# Changing a minibinder against UDP-N-acetylmuramate--alanine ligase

The target is UDP-N-acetylmuramate--alanine ligase from Pseudomonadota, possibly just one domain of it.

Target sequence: IEEEIREYLALFHGDTQPGILRRLRETALDWMGQLTQFNPYLTGAVLNGTAGVHSDIHLQVFCDNPKEVAIHLLNAGIQYDVSETRHFAGRGAVETLSFIVRDGDGNAVGLHVALYDTNDLRGAVRADARGRQARANAASVRALLDVG

Starting binder: SREEIERYAAEIRRKAALLPAEALREALESFAEWLASQRRRGRPLDDAAMYRQLLQFIEVWLRFDR

In silico complex, binder last:
């Protein structure tokens, strides 16, 4: 019961979900700018609007040389972990680089960069049967922030 | 610390031996470019940090150049 009360008070004295979502989208857009050369796209809860205080940012990059992404992060002083995640088209696994970044308020946020090749991009940008995109480029993320 | 440097050096030797010569050369060249960048920025170079960074570059080629 006390834990529920503390969570309730944090909502009144801290960020609301729309504010958290905006901050996460701003952080994502900043990192997409840093990764521009690798064709970055935002996906997941931060894109679809369901993200909360514990949500991580999920990016997908589309490039033919994943070493260059890793080198870029190392040159920026990033210490990342490597894991395998499911390919969005079900074609096995892709390597994902995961690390901690800071949002505009200095809070720690998990960031995950899935490494796809450029051949994956055509399938990645297809709309679903309802015309919705599973991922968004930087211009689309900026448009989301401008509306809200 | 000297213990950290020795651990990194041992891992560097072990992992570098797993790479073809061409891949190792590429990793070392990328590390050298990073080192030159640090010097242009005037940053002090901690030996443990240098060894750790070299290990990380070697690990890039082990992971992504197979």
């Amino acid at each position: 019961i006390e834990e529920e009360i503390r969570e309730y008070l944090a909502l009144f004295h801290g960020d609301t979900q729309p504010g958290i979502l905006r901050r996460l989208r701003e952080t994502a857009l900043d990192w997409m700018g840093q990764l521009t050369q690798f064709n970055p796209y935002l996906t997941g809860a931060v894109l679809n609007g369901t993200a909360g205080v514990h949500s991580d940012i999920h990016l997908q990059v589309f490039c033919d040389n994943p070493k260059e992404v890793a080198i870029h992060l190392l040159n920026a002083g990033i210490q990342y972990d490597v894991s395998e995640t499911r390919h969005f088209a079900g074609r096995g696994a892709v390597e994902t680089l995961s690390f901690i970044v800071r949002d505009g308020d200095g809070n720690a946020v998990g960031l995950h960069v899935a490494l796809y090749d450029t051949n994956d991009l055509r399938g990645a940008v297809r709309a679903d049967a309802r015309g919705r995109q599973a991922r968004a480029n930087a211009a689309s993320v900026r448009a989301l922030l401008d509306v809200g | 610390s000297r213990e950290e440097i020795e651990r990194y050096a041992a891992e560097i030797r072990r992992k570098a031996a797993l790479l073809p010569a061409e891949a190792l050369r590429e990793a070392l060249e990328s590390f050298a470019e990073w080192l030159a960048s640090q010097r242009r920025r005037g940053r002090p170079l901690d030996d443990a940090a240098m060894y750790r960074q070299l290990l990380q570059f070697i690990e890039v080629w082990l992971r992504f150049d197979r």

All structures and effects on binding here are computed predictions, not measurements.

## F64->W

The F64->W variant is predicted to bind more strongly than the starting design. At the end of binder helix 3, F64 lies against target P66, K67, A70, E95, L97 and L115. Tryptophan keeps those neighbors and adds a hydrogen bond to E95. A large ring with an NH donor seems to suit this mostly nonpolar patch with an acid at its edge. This variant becomes the parent, the best design so far, on which further changes are made.

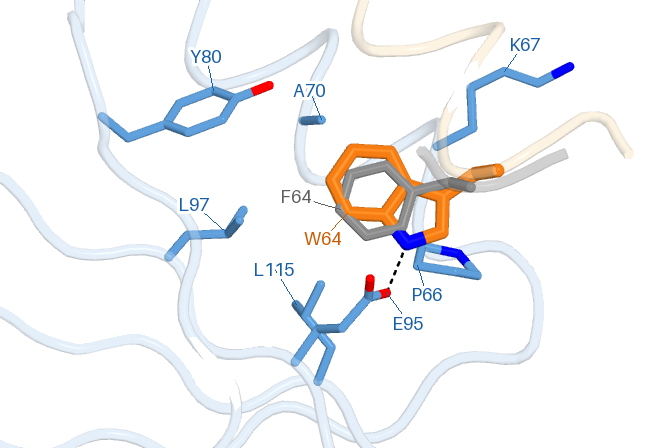
F64->W near target P66, K67, A70, E95, L97 and L115, with the old side chain gray, the new one orange and target residues blue. Dashes in these pictures mark polar contacts in a single prediction; a bond that most other predictions lack is treated as absent in the text.

## R63->H

R63->H is predicted to yield a looser binder than the parent. From helix 3, arginine lies along target V82 and forms a salt bridge with E95. Histidine reaches both, but offers E95 only a hydrogen bond, probably a poorer match for the carboxylate. R63 stays.

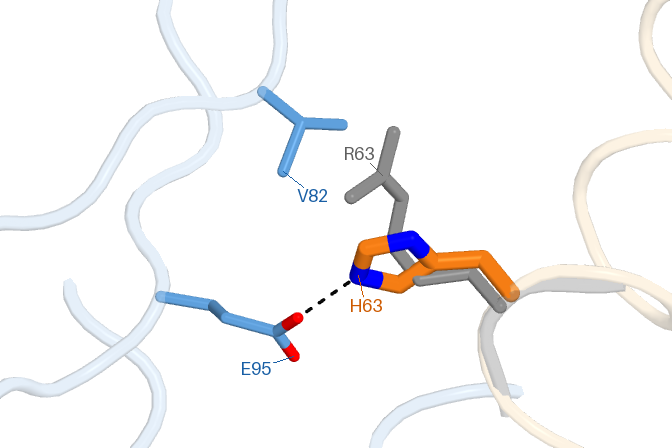
R63->H beside target V82 and E95.

## W34->F/Q53->N/Q56->K

The binder with W34->F/Q53->N/Q56->K is expected to outbind the parent. On helix 2, F34 settles against target L74 and N75, which W34 only grazes in the parent. On helix 3, position 53 trades a hydrogen bond to the L74 backbone for one to target Q79. K56 keeps glutamine's contact with L74 and adds a hydrogen bond to the target's Y80 backbone. Any of these could contribute, and all three carry forward.

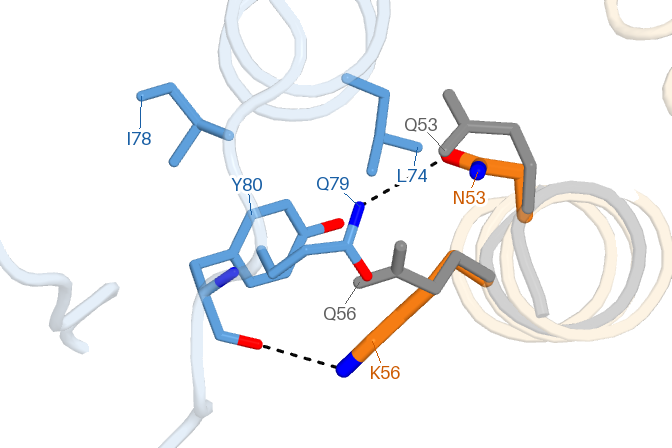
Q56->K and Q53->N near target L74, Q79 and Y80.

## W64->H

The W64->H variant is predicted to show weaker binding than the parent. Histidine still hydrogen bonds to target E95 and touches P66 and K67, but no longer covers A70, L97 or L115. Binder N53 also loses its bond to target Q79, and binder R63 fits less closely against E95. The donor alone apparently cannot replace a broad ring, so W64 stays.

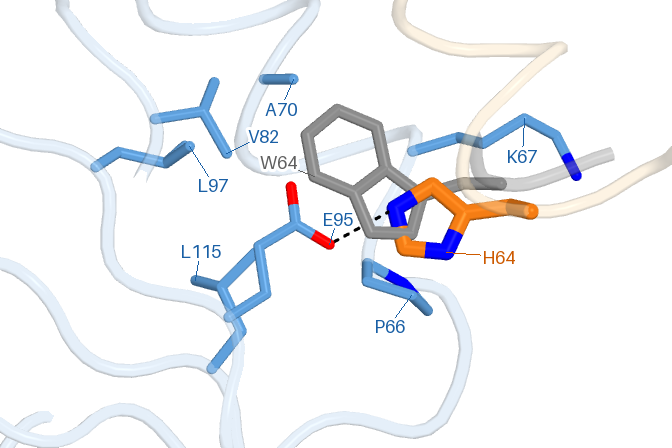
W64->H among target P66, K67, A70, E95, L97 and L115.

## N53->A

N53->A should yield a looser binder, according to the prediction. Alanine cannot make asparagine's hydrogen bond to Q79 in the target loop, and it finds no other lasting contact. Neighboring binder R52 loses its bond to Q79 too, suggesting that N53 helps organize this polar edge. N53 is kept.

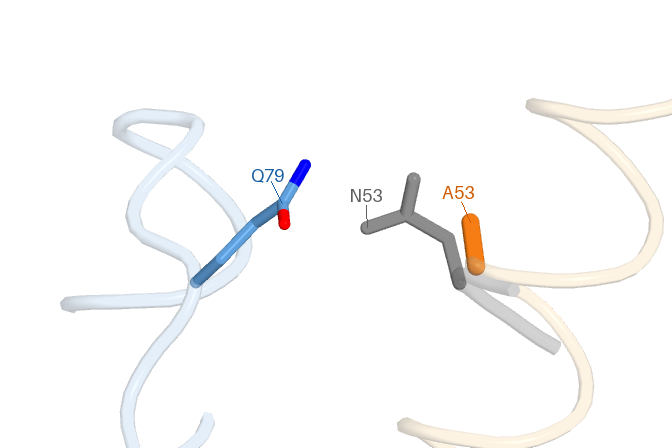
N53->A beside target Q79.

## K56->R/V60->L/R63->A

The binder with K56->R/V60->L/R63->A is predicted to fall far short of the parent. R56 only brushes the target and lacks the bond to its Y80 backbone, while A63 gives up the E95 salt bridge. Binder L60 and F57 gain contact with target I71, but R52 and N53 lose their bonds to target Q79, and W64 leaves target A70. The lost polar anchors are plausible causes, though the changes cannot be separated. None is kept.

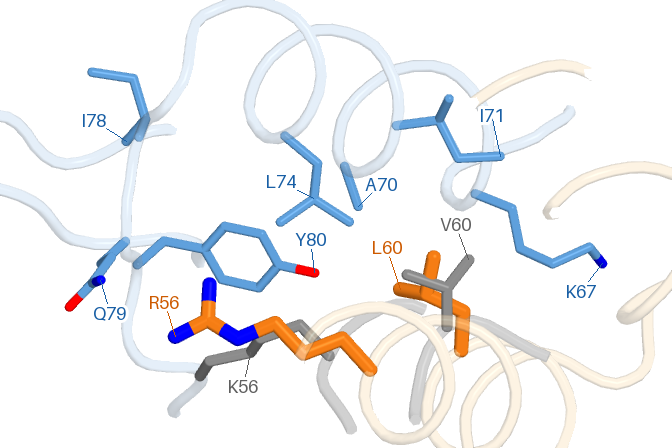
V60->L and K56->R near target K67, A70, I71, L74 and Y80.

## D65->I

The D65->I variant is expected to bind more weakly than the parent. In the binder's tail, aspartate forms a salt bridge with target K67, whereas isoleucine has no stable partner. Binder W64 gains a backbone hydrogen bond to K67, but R52 and N53 lose theirs to target Q79. The cost could come from the missing charge or from that wider shift. D65 stays.

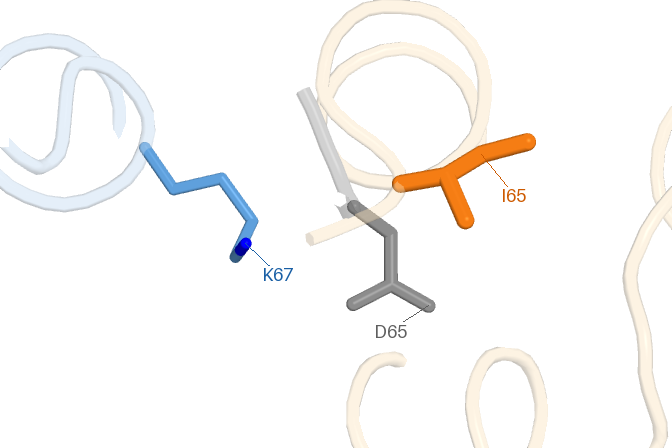
D65->I beside target K67.

## K56->Y

Applied to the parent, K56->Y is modelled as yielding a looser binder. Tyrosine rests against target L74 and Q79 but drops the hydrogen bond to the Y80 backbone, and binder N53 loses its bond to Q79. Lysine probably fits better because its flexible chain can cross the leucine and still bring an amine to the backbone. K56 stays.

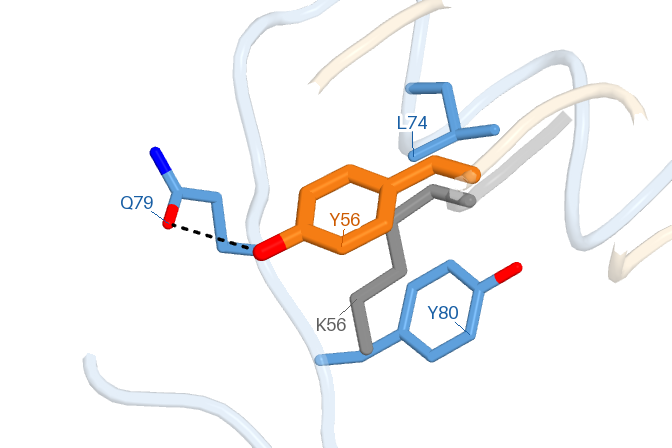
K56->Y near target L74, Q79 and Y80.

## Q38->W/F57->V/D65->A

The binder with Q38->W/F57->V/D65->A is expected to underperform the parent by a wide margin. On helix 2, W38 only skims target N75 and G77, so its bulk adds little. On helix 3, the smaller V57 touches target I71 instead of L74, and binder V60 also picks up I71. A65 loses the salt bridge to target K67, and N53 its bond to Q79. The blame may be shared, and the parent stands.

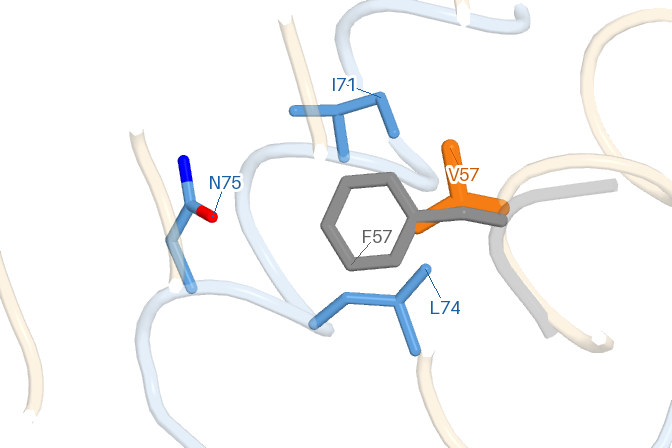
F57->V near target I71, L74 and N75.

## V60->I

The V60->I variant is predicted to show stronger binding than the parent. Both side chains reach from helix 3 to target K67 and A70, and binder F57 now also meets target I71. The extra carbon may fill the space against the target helix more snugly, although the largely unchanged contacts leave that uncertain. This is the new parent.

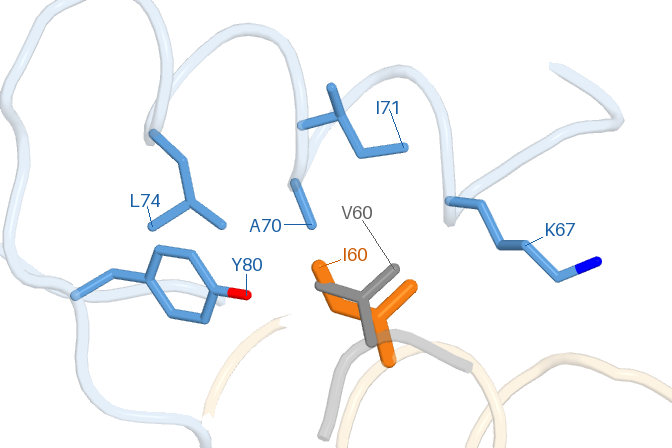
V60->I facing target K67, A70, I71 and L74.

## N53->T/W61->Y/R63->N

N53->T/W61->Y/R63->N is predicted to yield a far looser binder. In the parent, W61 covers target K67 and I71, R63 pairs with target E95, and N53 by now only grazes target L74. The variant cannot be placed reliably on the target, so its contacts cannot explain the result. Shrinking the ring and removing the charge are both reasonable suspects. All three changes are dropped.

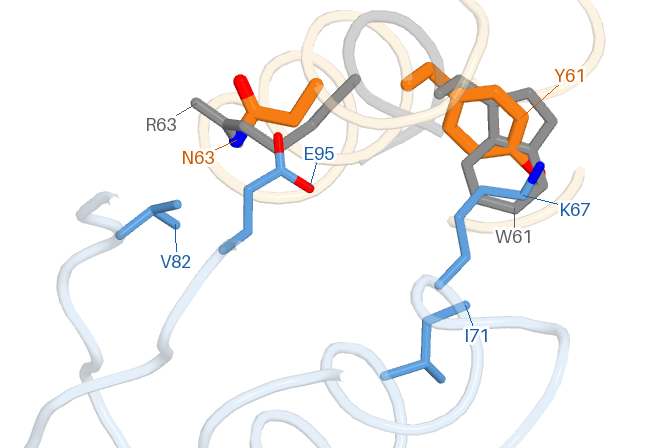
W61->Y and R63->N with target K67, I71, V82 and E95.

## E22->R/E33->R/S37->G

The binder with E22->R/E33->R/S37->G is computed to outbind the parent. All three positions are on helix 2. Positions 22 and 33 have no lasting target contact before or after, and G37 gives up serine's faint touch on target N75. Binder W64 gains a backbone hydrogen bond to target K67, while D65 loses its salt bridge there and R41 loses its bond to the N75 backbone.

These contacts do not explain the gain. The more positive overall charge or a shift in the helix might contribute. All three changes go into the new parent.

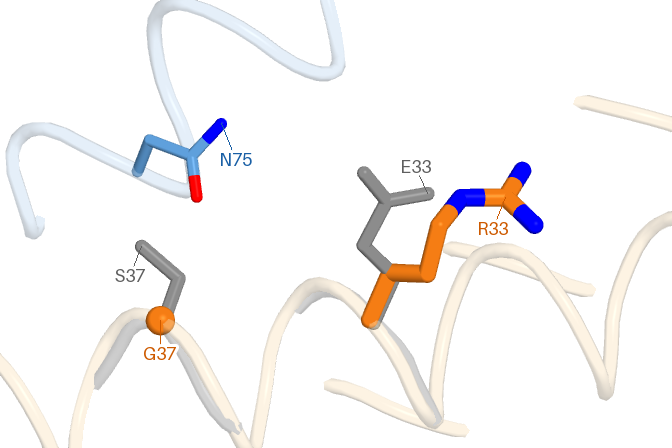
S37->G and E33->R near target N75.

## R41->K

The R41->K variant is expected to bind on par with the parent. Both side chains are positive and only brush target N75 from helix 2, so there seems little to gain or lose. R41 is retained.

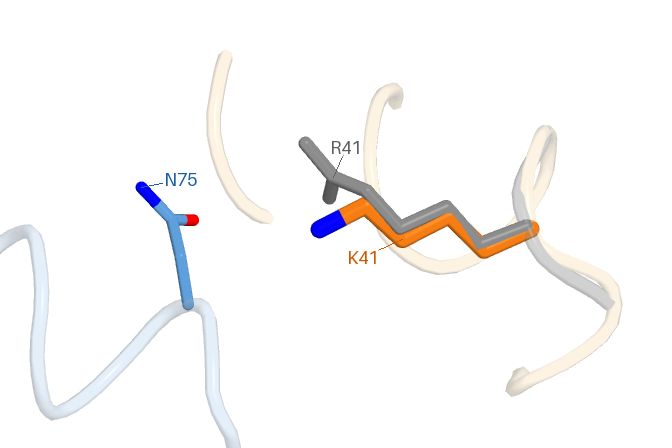
R41->K beside target N75.

## F57->H/W61->F/R63->Y

F57->H/W61->F/R63->Y is predicted to yield a much looser binder. H57 keeps target L74 and F61 keeps target K67, but both lose I71. Y63 lies against target V82 and E95 without a salt bridge. Binder I60 gains L74, while R52 leaves target Q79 and W64 loses its hydrogen bonds to K67 and E95. Uncovering I71 and weakening the polar network around E95 may both hurt. The parent is unchanged.

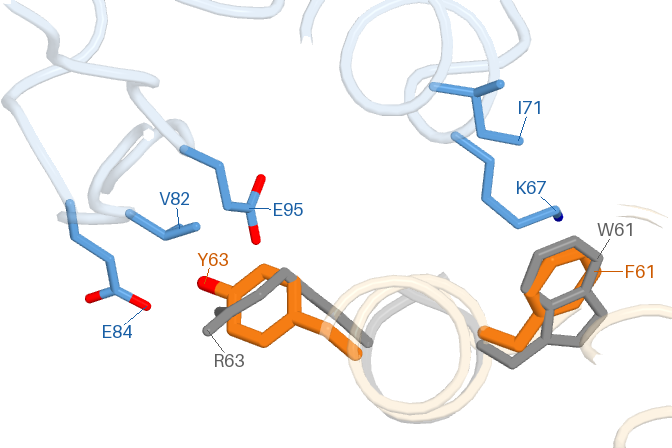
R63->Y and W61->F near target K67, I71, V82 and E95.

## R52->N/K56->L/R63->K

The binder with R52->N/K56->L/R63->K is expected to underperform the parent badly. N52 no longer reaches target Q79, and L56 keeps target L74 but cannot hydrogen bond to the Y80 backbone. K63 preserves the salt bridge with target E95 while losing V82. Binder Q38 gains a hydrogen bond to target N75. Keeping a positive charge at 63 does not rescue this combination, which is discarded.

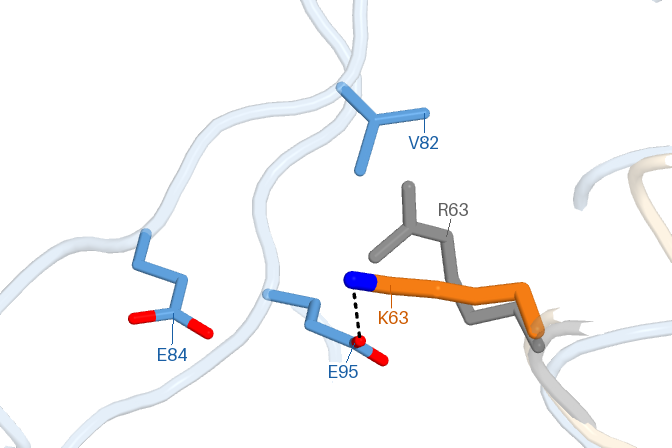
R63->K near target V82, E84 and E95.

## W61->S

The W61->S variant is computed to show far weaker binding than the parent. Tryptophan spreads over target K67 and I71, while serine makes no lasting contact. Binder R52 also leaves target Q79, and W64 loses its backbone bond to K67. Binder D65 regains its K67 salt bridge, which apparently cannot make up for the missing ring. W61 stays.

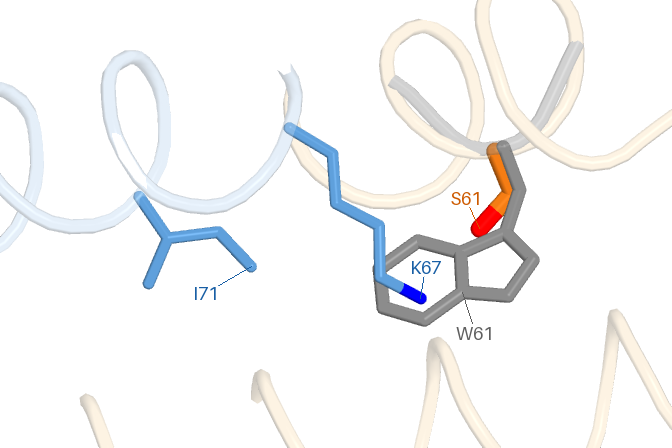
W61->S beside target K67 and I71.

## What this target wants from a binder

The best design carries E22->R/E33->R/W34->F/S37->G/Q53->N/Q56->K/V60->I/F64->W. It is predicted to bind far better than the start, with a confidently modelled interface.

Final binder: SREEIERYAAEIRRKAALLPARALREALESFARFLAGQRRRGRPLDDAAMYRNLLKFIEIWLRWDR

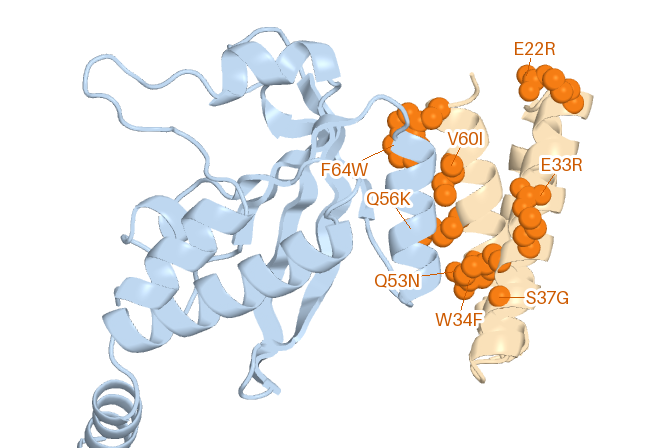
The final complex, with the target pale blue, the binder pale orange and side chains that differ from the start shown as orange spheres.

The predictions favor a hydrophobic face on binder helix 3, laid against the target helix from P66 to N75. Single changes support a large ring with a donor for target E95 at 64, tryptophan over target K67 and I71 at 61, and isoleucine over valine at 60. Binder F57 and F34 cover more of that helix around L74, though neither is changed alone.

Around that face, the predictions favor long, positive side chains: binder R63 for target V82 and E95, and K56 for target L74 and the Y80 backbone. Binder R52 rests against target Q79, and Q38 bonds to the N75 backbone. N53 and D65 beat nonpolar replacements when tested, but their polar contacts do not persist in the final model.

The changes to avoid, by these predictions, are shrinking the rings at 61 and 64, removing the charge at 63, and giving up the backbone hydrogen bond from 56.